Biochemist: How does the starting antibody Fv sit on its target, a bacterial MarR family EPS-associated transcriptional regulator?

Target: MNSNNSISEELLDLMHILEKNPNMTQRQLSKEIGLSIGKVNYCLKGLIDIGLVKIENFNNSNKKLKYAYVLTPTGIQQKIIYTKKFIAKKIQEHDKLMKYIEK

Starting design: VH: QVQLVQSGSELKKPGASVKVSCKASGYTFTDDAINWVRQAPGQGLEWMGWIFIDTGKPTYAQGFTGRFVFSLDTSVSTAYLQISSLKAEDTAVYYCARLHISVDLDSFQYHLKVVWGQGTTVTVSS VL: DIQMTQSPSTLSASVGDRVTITCRASQSIHGNLAWYQQKPGKAPKLLIYKASNLESGVPSRFSGSGSGTEFTLTISSLQPDDFATYYCQQDWGSEYTFGQGTKLEIK

Structural biologist: All structures and outcomes here are predictions, not measurements. H: and L: mark the binder's heavy and light chains, each numbered sequentially; unprefixed residues are the target's.

CDR-H3 lies across several helices, with H:Val103 against Leu52 and Gln78, H:Leu105 against Ser8, Leu11 and Tyr82, and H:Phe108 against Leu11, Tyr42, Gly46 and Ile50. H:Asp31 and H:Asp54 form salt bridges with Lys84, while the light chain meets Ile48 through Ile50, Lys54 and Thr74.

Biochemist: What happens with H:W50F, H:F52L, H:L105I and L:N32W?

Structural biologist: That design is computed to be unfavorable. Originally, H:Trp50 rests on Pro73 and Gln77, H:Phe52 rests on Gln77 and Ile80, and L:Asn32 grazes Gly51. Shrinking both aromatics may cost packing, but the variant cannot be placed reliably, so the cause is uncertain.

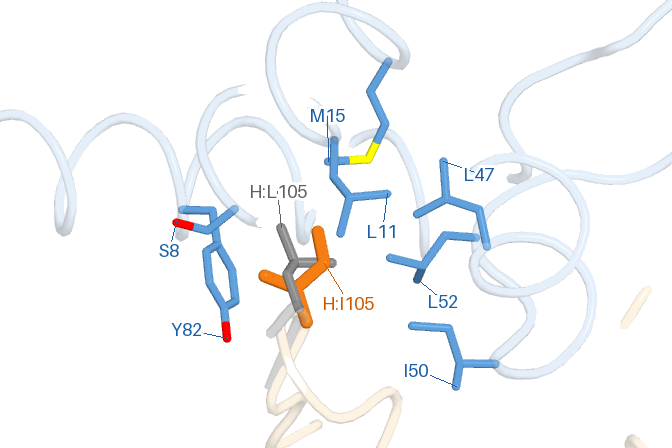
H:L105I is shown near Leu11 and Tyr82, with the old side chain gray, the new one orange and target residues blue. Here and below, any dashes link polar atoms that lie close in one sampled model; the text counts only contacts that most of the models share.

Biochemist: And H:D54L with L:D91L?

Structural biologist: The pair is computed to be favorable and gives us the current lead. H:Leu54 trades a salt bridge for packing against Lys84, whose long aliphatic stem can suit leucine. L:Leu91 brushes Thr74, where aspartate had no lasting contact. Shedding two charges may make burial easier, though neither mutation is tested alone.

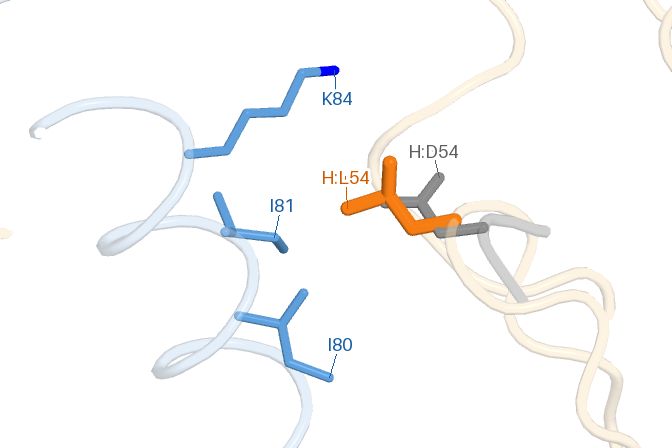
H:D54L is shown with Ile80, Ile81 and Lys84.

Biochemist: What about adding H:D31E and L:S94Y?

Structural biologist: The effect is computed to be about neutral, so neither is kept. H:Glu31 still lies against Ile81 but loses the Lys84 salt bridge, and L:Tyr94 only skims Lys54 and Pro73, as serine did. Elsewhere, H:Asp106 picks up a hydrogen bond to the Ser8 backbone.

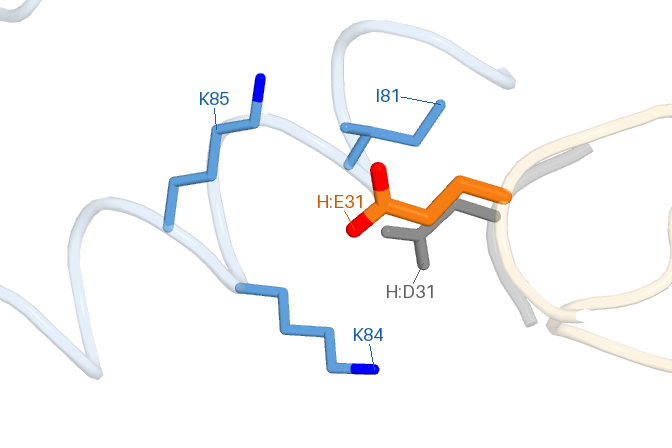
H:D31E appears beside Ile81, Lys84 and Lys85.

Biochemist: How do H:I53V, H:L54P, H:F108L and L:N32Q fare?

Structural biologist: Together they are computed to be unfavorable. H:Pro54 only grazes Ile80 and Lys84, H:Leu108 misses Tyr42, and L:Lys50 stops packing on Ile50. H:Val53 stays off the target and L:Gln32 remains peripheral, so reduced packing is a plausible cause.

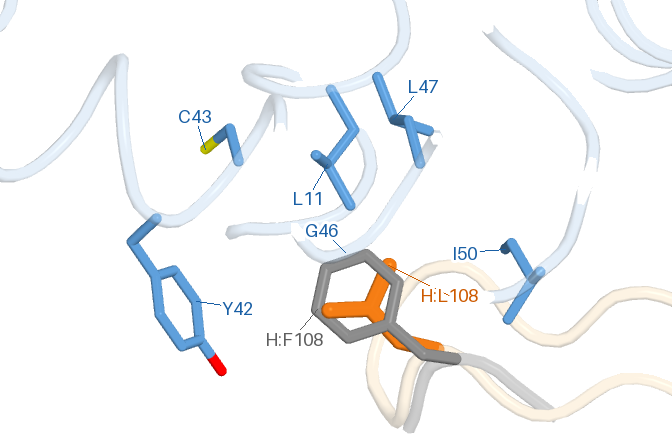
H:F108L is drawn with Leu11, Tyr42, Gly46 and Ile50.

Biochemist: What do H:D106N and L:N32V do?

Structural biologist: They are computed to be favorable, and both join the current lead. H:Asp106 had only glancing contacts in the preceding lead, whereas H:Asn106 hydrogen-bonds to the Ser8 backbone. L:Val32 turns a light touch on Ile50 into nonpolar packing. H:Phe108 also gains Leu47, and L:Trp92 bonds to the Ile48 backbone, although L:Lys50 loses its bond to Asp49. Either mutation could be responsible.

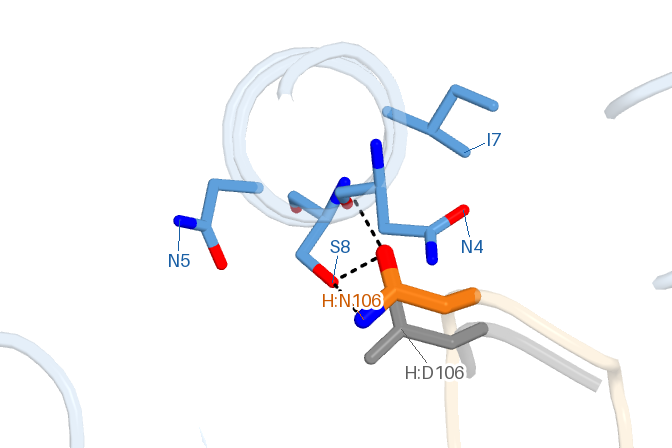
H:D106N is shown near Asn4, Asn5, Ile7 and Ser8.

Biochemist: And H:L105F, H:N106D, H:F108L and H:H111W?

Structural biologist: Against the current lead, this is computed to be unfavorable. H:Phe105 adds Met15 and Leu52, but H:Leu108 gives up Tyr42, Cys43, Leu47 and Ile50. H:Val103 also loses Ile50 and its backbone bond to Tyr82. H:Asp106 still bonds to Ser8, and H:Trp111 makes no stable contact. The losses probably outweigh the added packing.

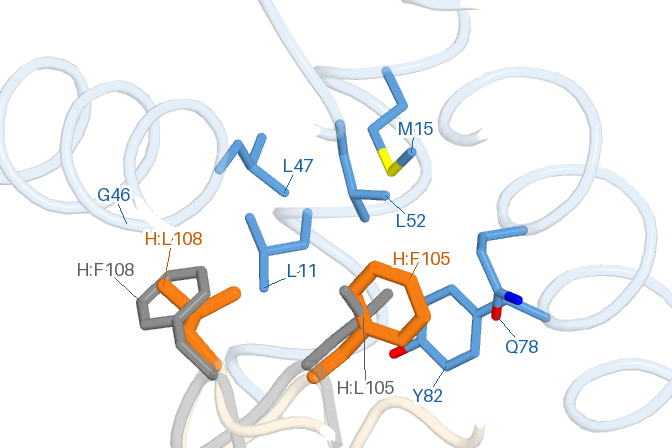
H:L105F and H:F108L appear with Leu11, Met15, Gly46 and Tyr82.

Biochemist: What comes of H:L112S with L:S94Y?

Structural biologist: That combination is computed to be strongly unfavorable, with no dependable binding arrangement. In the current lead, L:Ser94 hydrogen-bonds to Lys54, while H:Leu112 has no steady target contact. Since L:S94Y was tolerated earlier, the leucine may support the shape of CDR-H3, but that is an inference.

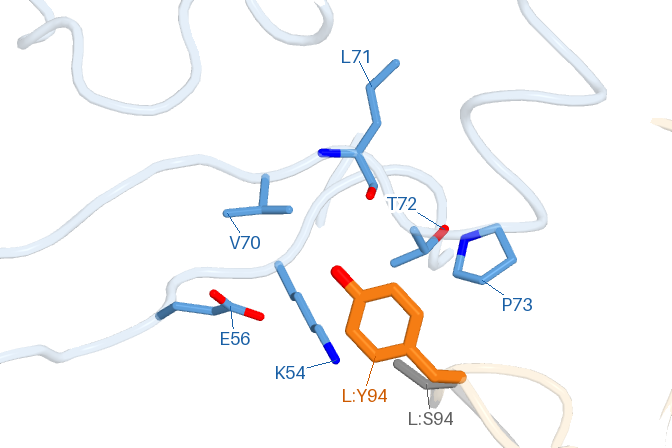
L:S94Y is overlaid on the earlier design's pose near Lys54, Glu56 and Pro73.

Biochemist: How about H:L105I and H:N106H?

Structural biologist: These are computed to be unfavorable. H:Ile105 keeps Leu11 and Tyr82 and adds Ser8, but H:His106 loses the Ser8 backbone bond and merely brushes its neighbors. A small amide may fit that spot better than a ring.

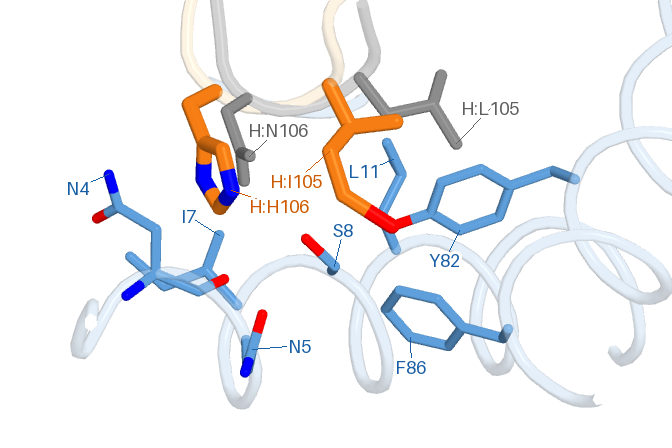
H:L105I and H:N106H are shown with Ile7, Ser8, Leu11 and Tyr82.

Biochemist: And H:V103S with H:L105M?

Structural biologist: The result is computed to be very unfavorable. H:Ser103 hydrogen-bonds to Gln78 but abandons valine's packing on Ile50 and Leu52. H:Met105 keeps leucine's partners and adds Met15. The light chain also loses contacts with Asp49 and Ile50 and its bond to Ile48. A polar bond seems a poor exchange for covering this hydrophobic patch.

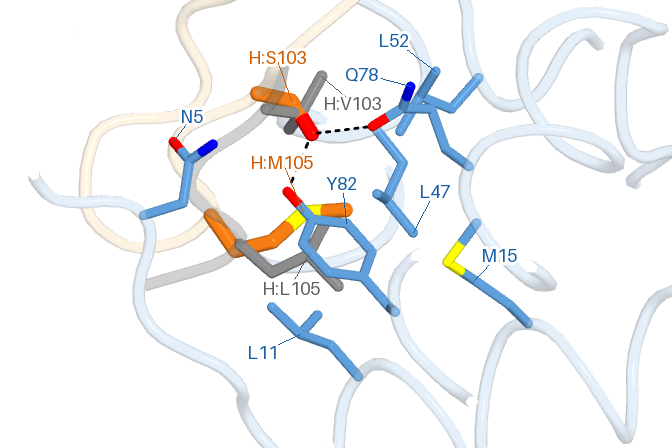
H:L105M and H:V103S are drawn with Leu11, Met15, Leu52 and Gln78.

Biochemist: What follows from H:V103K and H:F108Y?

Structural biologist: This design is computed to be markedly unfavorable, and its placement is too uncertain to read contacts. Both original side chains lie against Ile50 and nearby nonpolar residues, where a charge or an extra hydroxyl could be costly to bury.

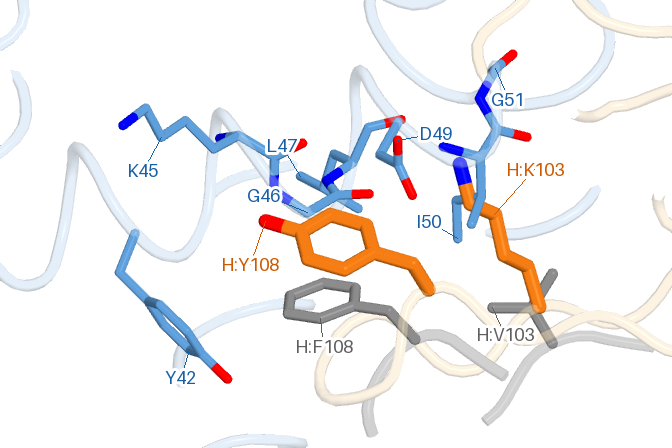
H:F108Y and H:V103K are overlaid on the earlier design's pose near Tyr42, Gly46 and Ile50.

Biochemist: What about H:S102Y and H:L105V?

Structural biologist: They too are computed to be strongly unfavorable. Neither H:Ser102 nor H:Tyr102 holds a target contact. The shorter H:Val105 keeps Leu11 and reaches Ile7 but loses Tyr82. That may matter, though the contacts alone do not explain so large an effect.

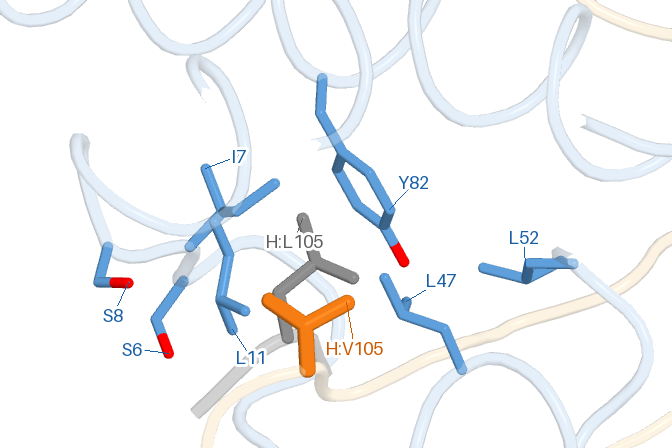
H:L105V appears beside Ile7, Leu11 and Tyr82.

Biochemist: And H:L105N, H:N106L, H:F108Y and L:S94T?

Structural biologist: The set is computed to be unfavorable by a wide margin and yields no trustworthy pose. It puts polar groups at two positions that pack on Leu11, removes the amide that bonds to Ser8, and alters the serine that bonds to Lys54. Any of these could contribute.

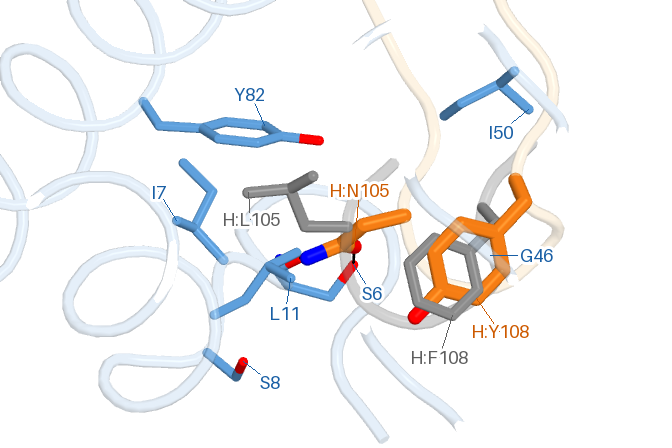
H:F108Y and H:L105N are shown with Leu11, Gly46, Ile50 and Tyr82.

Biochemist: How do H:F29S, H:D31E, H:V103I and L:S94Y fare?

Structural biologist: This design is computed to be favorable and becomes the current lead. L:Tyr94 spreads over Lys54, Glu56, Val70, Thr72 and Pro73 and hydrogen-bonds to Glu56, while L:Gln27 takes over bonding to Lys54. H:Ile103 retains valine's partners with a larger nonpolar side chain. H:Glu31 exchanges the Lys84 salt bridge for Ile81 packing and a bond from its backbone to Gln77. H:Ser29, like the phenylalanine, stays off the target. H:D31E and L:S94Y were neutral together earlier, so their surroundings, or the other two mutations, probably matter.

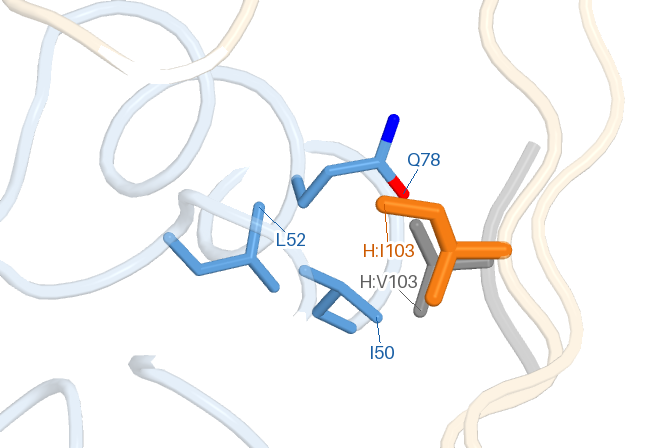
H:V103I is drawn with Ile50, Leu52 and Gln78.

Biochemist: What happens with H:E31W and L:Y94H?

Structural biologist: The change is computed to be unfavorable. H:Trp31 keeps glutamate's contacts and adds Lys84, but L:His94 retains only Pro73, and L:Gln27 lets go of Lys54. The smaller ring apparently cannot span the surface that tyrosine covers.

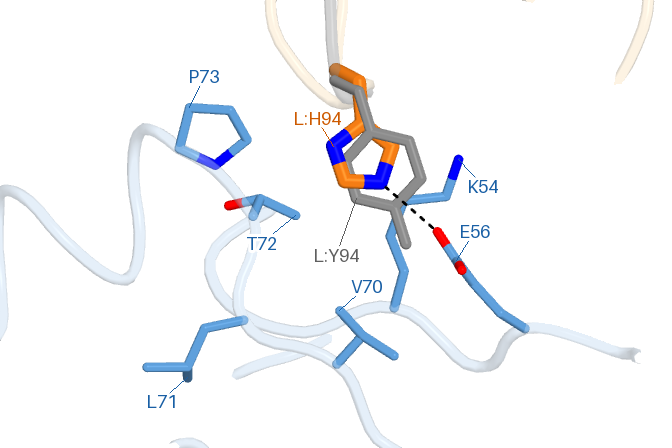
L:Y94H appears with Lys54, Glu56, Val70 and Pro73.

Biochemist: And H:I103V with H:F108L?

Structural biologist: Trimming both is computed to be unfavorable. H:Val103 loses Ile50 and Leu52, and H:Leu108 loses Leu11, Tyr42 and Leu47, suggesting an underfilled hydrophobic surface. Every design containing H:F108L falls behind, although it never appears alone.

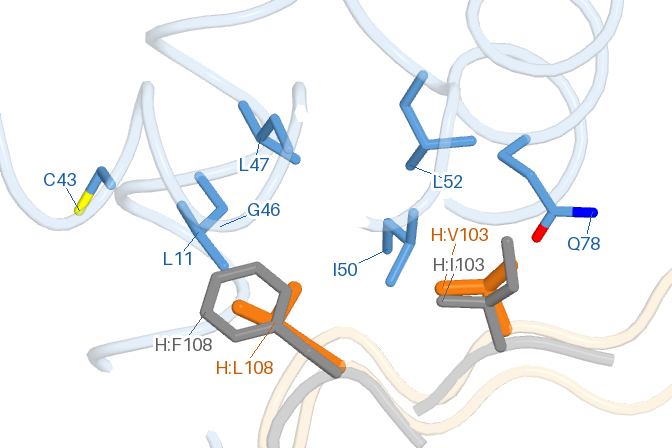
H:F108L and H:I103V are shown with Leu11, Leu47, Ile50 and Leu52.

Biochemist: Which design is best overall?

Structural biologist: The one carrying H:F29S, H:D31E, H:D54L, H:V103I, H:D106N, L:N32V, L:D91L and L:S94Y. It is computed to be far more favorable than the start, with moderate confidence in the predicted interface.

Final design: VH: QVQLVQSGSELKKPGASVKVSCKASGYTSTEDAINWVRQAPGQGLEWMGWIFILTGKPTYAQGFTGRFVFSLDTSVSTAYLQISSLKAEDTAVYYCARLHISIDLNSFQYHLKVVWGQGTTVTVSS VL: DIQMTQSPSTLSASVGDRVTITCRASQSIHGVLAWYQQKPGKAPKLLIYKASNLESGVPSRFSGSGSGTEFTLTISSLQPDDFATYYCQQLWGYEYTFGQGTKLEIK

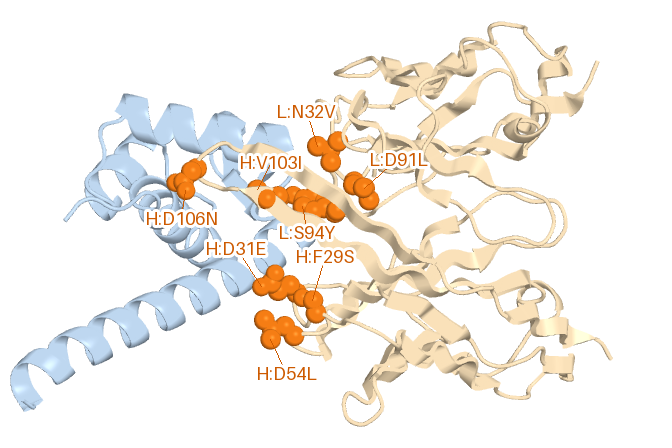
The whole final complex shows the target in pale blue, the binder in pale orange and side chains that differ from the start as orange spheres.

Biochemist: So what does this target want from a binder?

Structural biologist: The predictions favor a well-filled hydrophobic center: H:Ile103 over Ile50 and Leu52, H:Leu105 between Leu11 and Tyr82, and H:Phe108 along the helix running from Tyr42 to Ile50. Around it they favor the aromatics H:Trp50 and H:Phe52 near Gln77, and the aliphatic H:Leu54 and L:Val32 against Lys84 and Ile50. At the edges they favor side chains that can hydrogen-bond: H:Asn106 to Ser8, L:Trp92 to Ile48 and, in the final context, L:Tyr94 to Glu56.

They argue against making the three central residues smaller or more polar, and against assuming that CDR-H3 positions without target contacts are free to change. Because the mutations come in groups, each single-position preference remains an inference.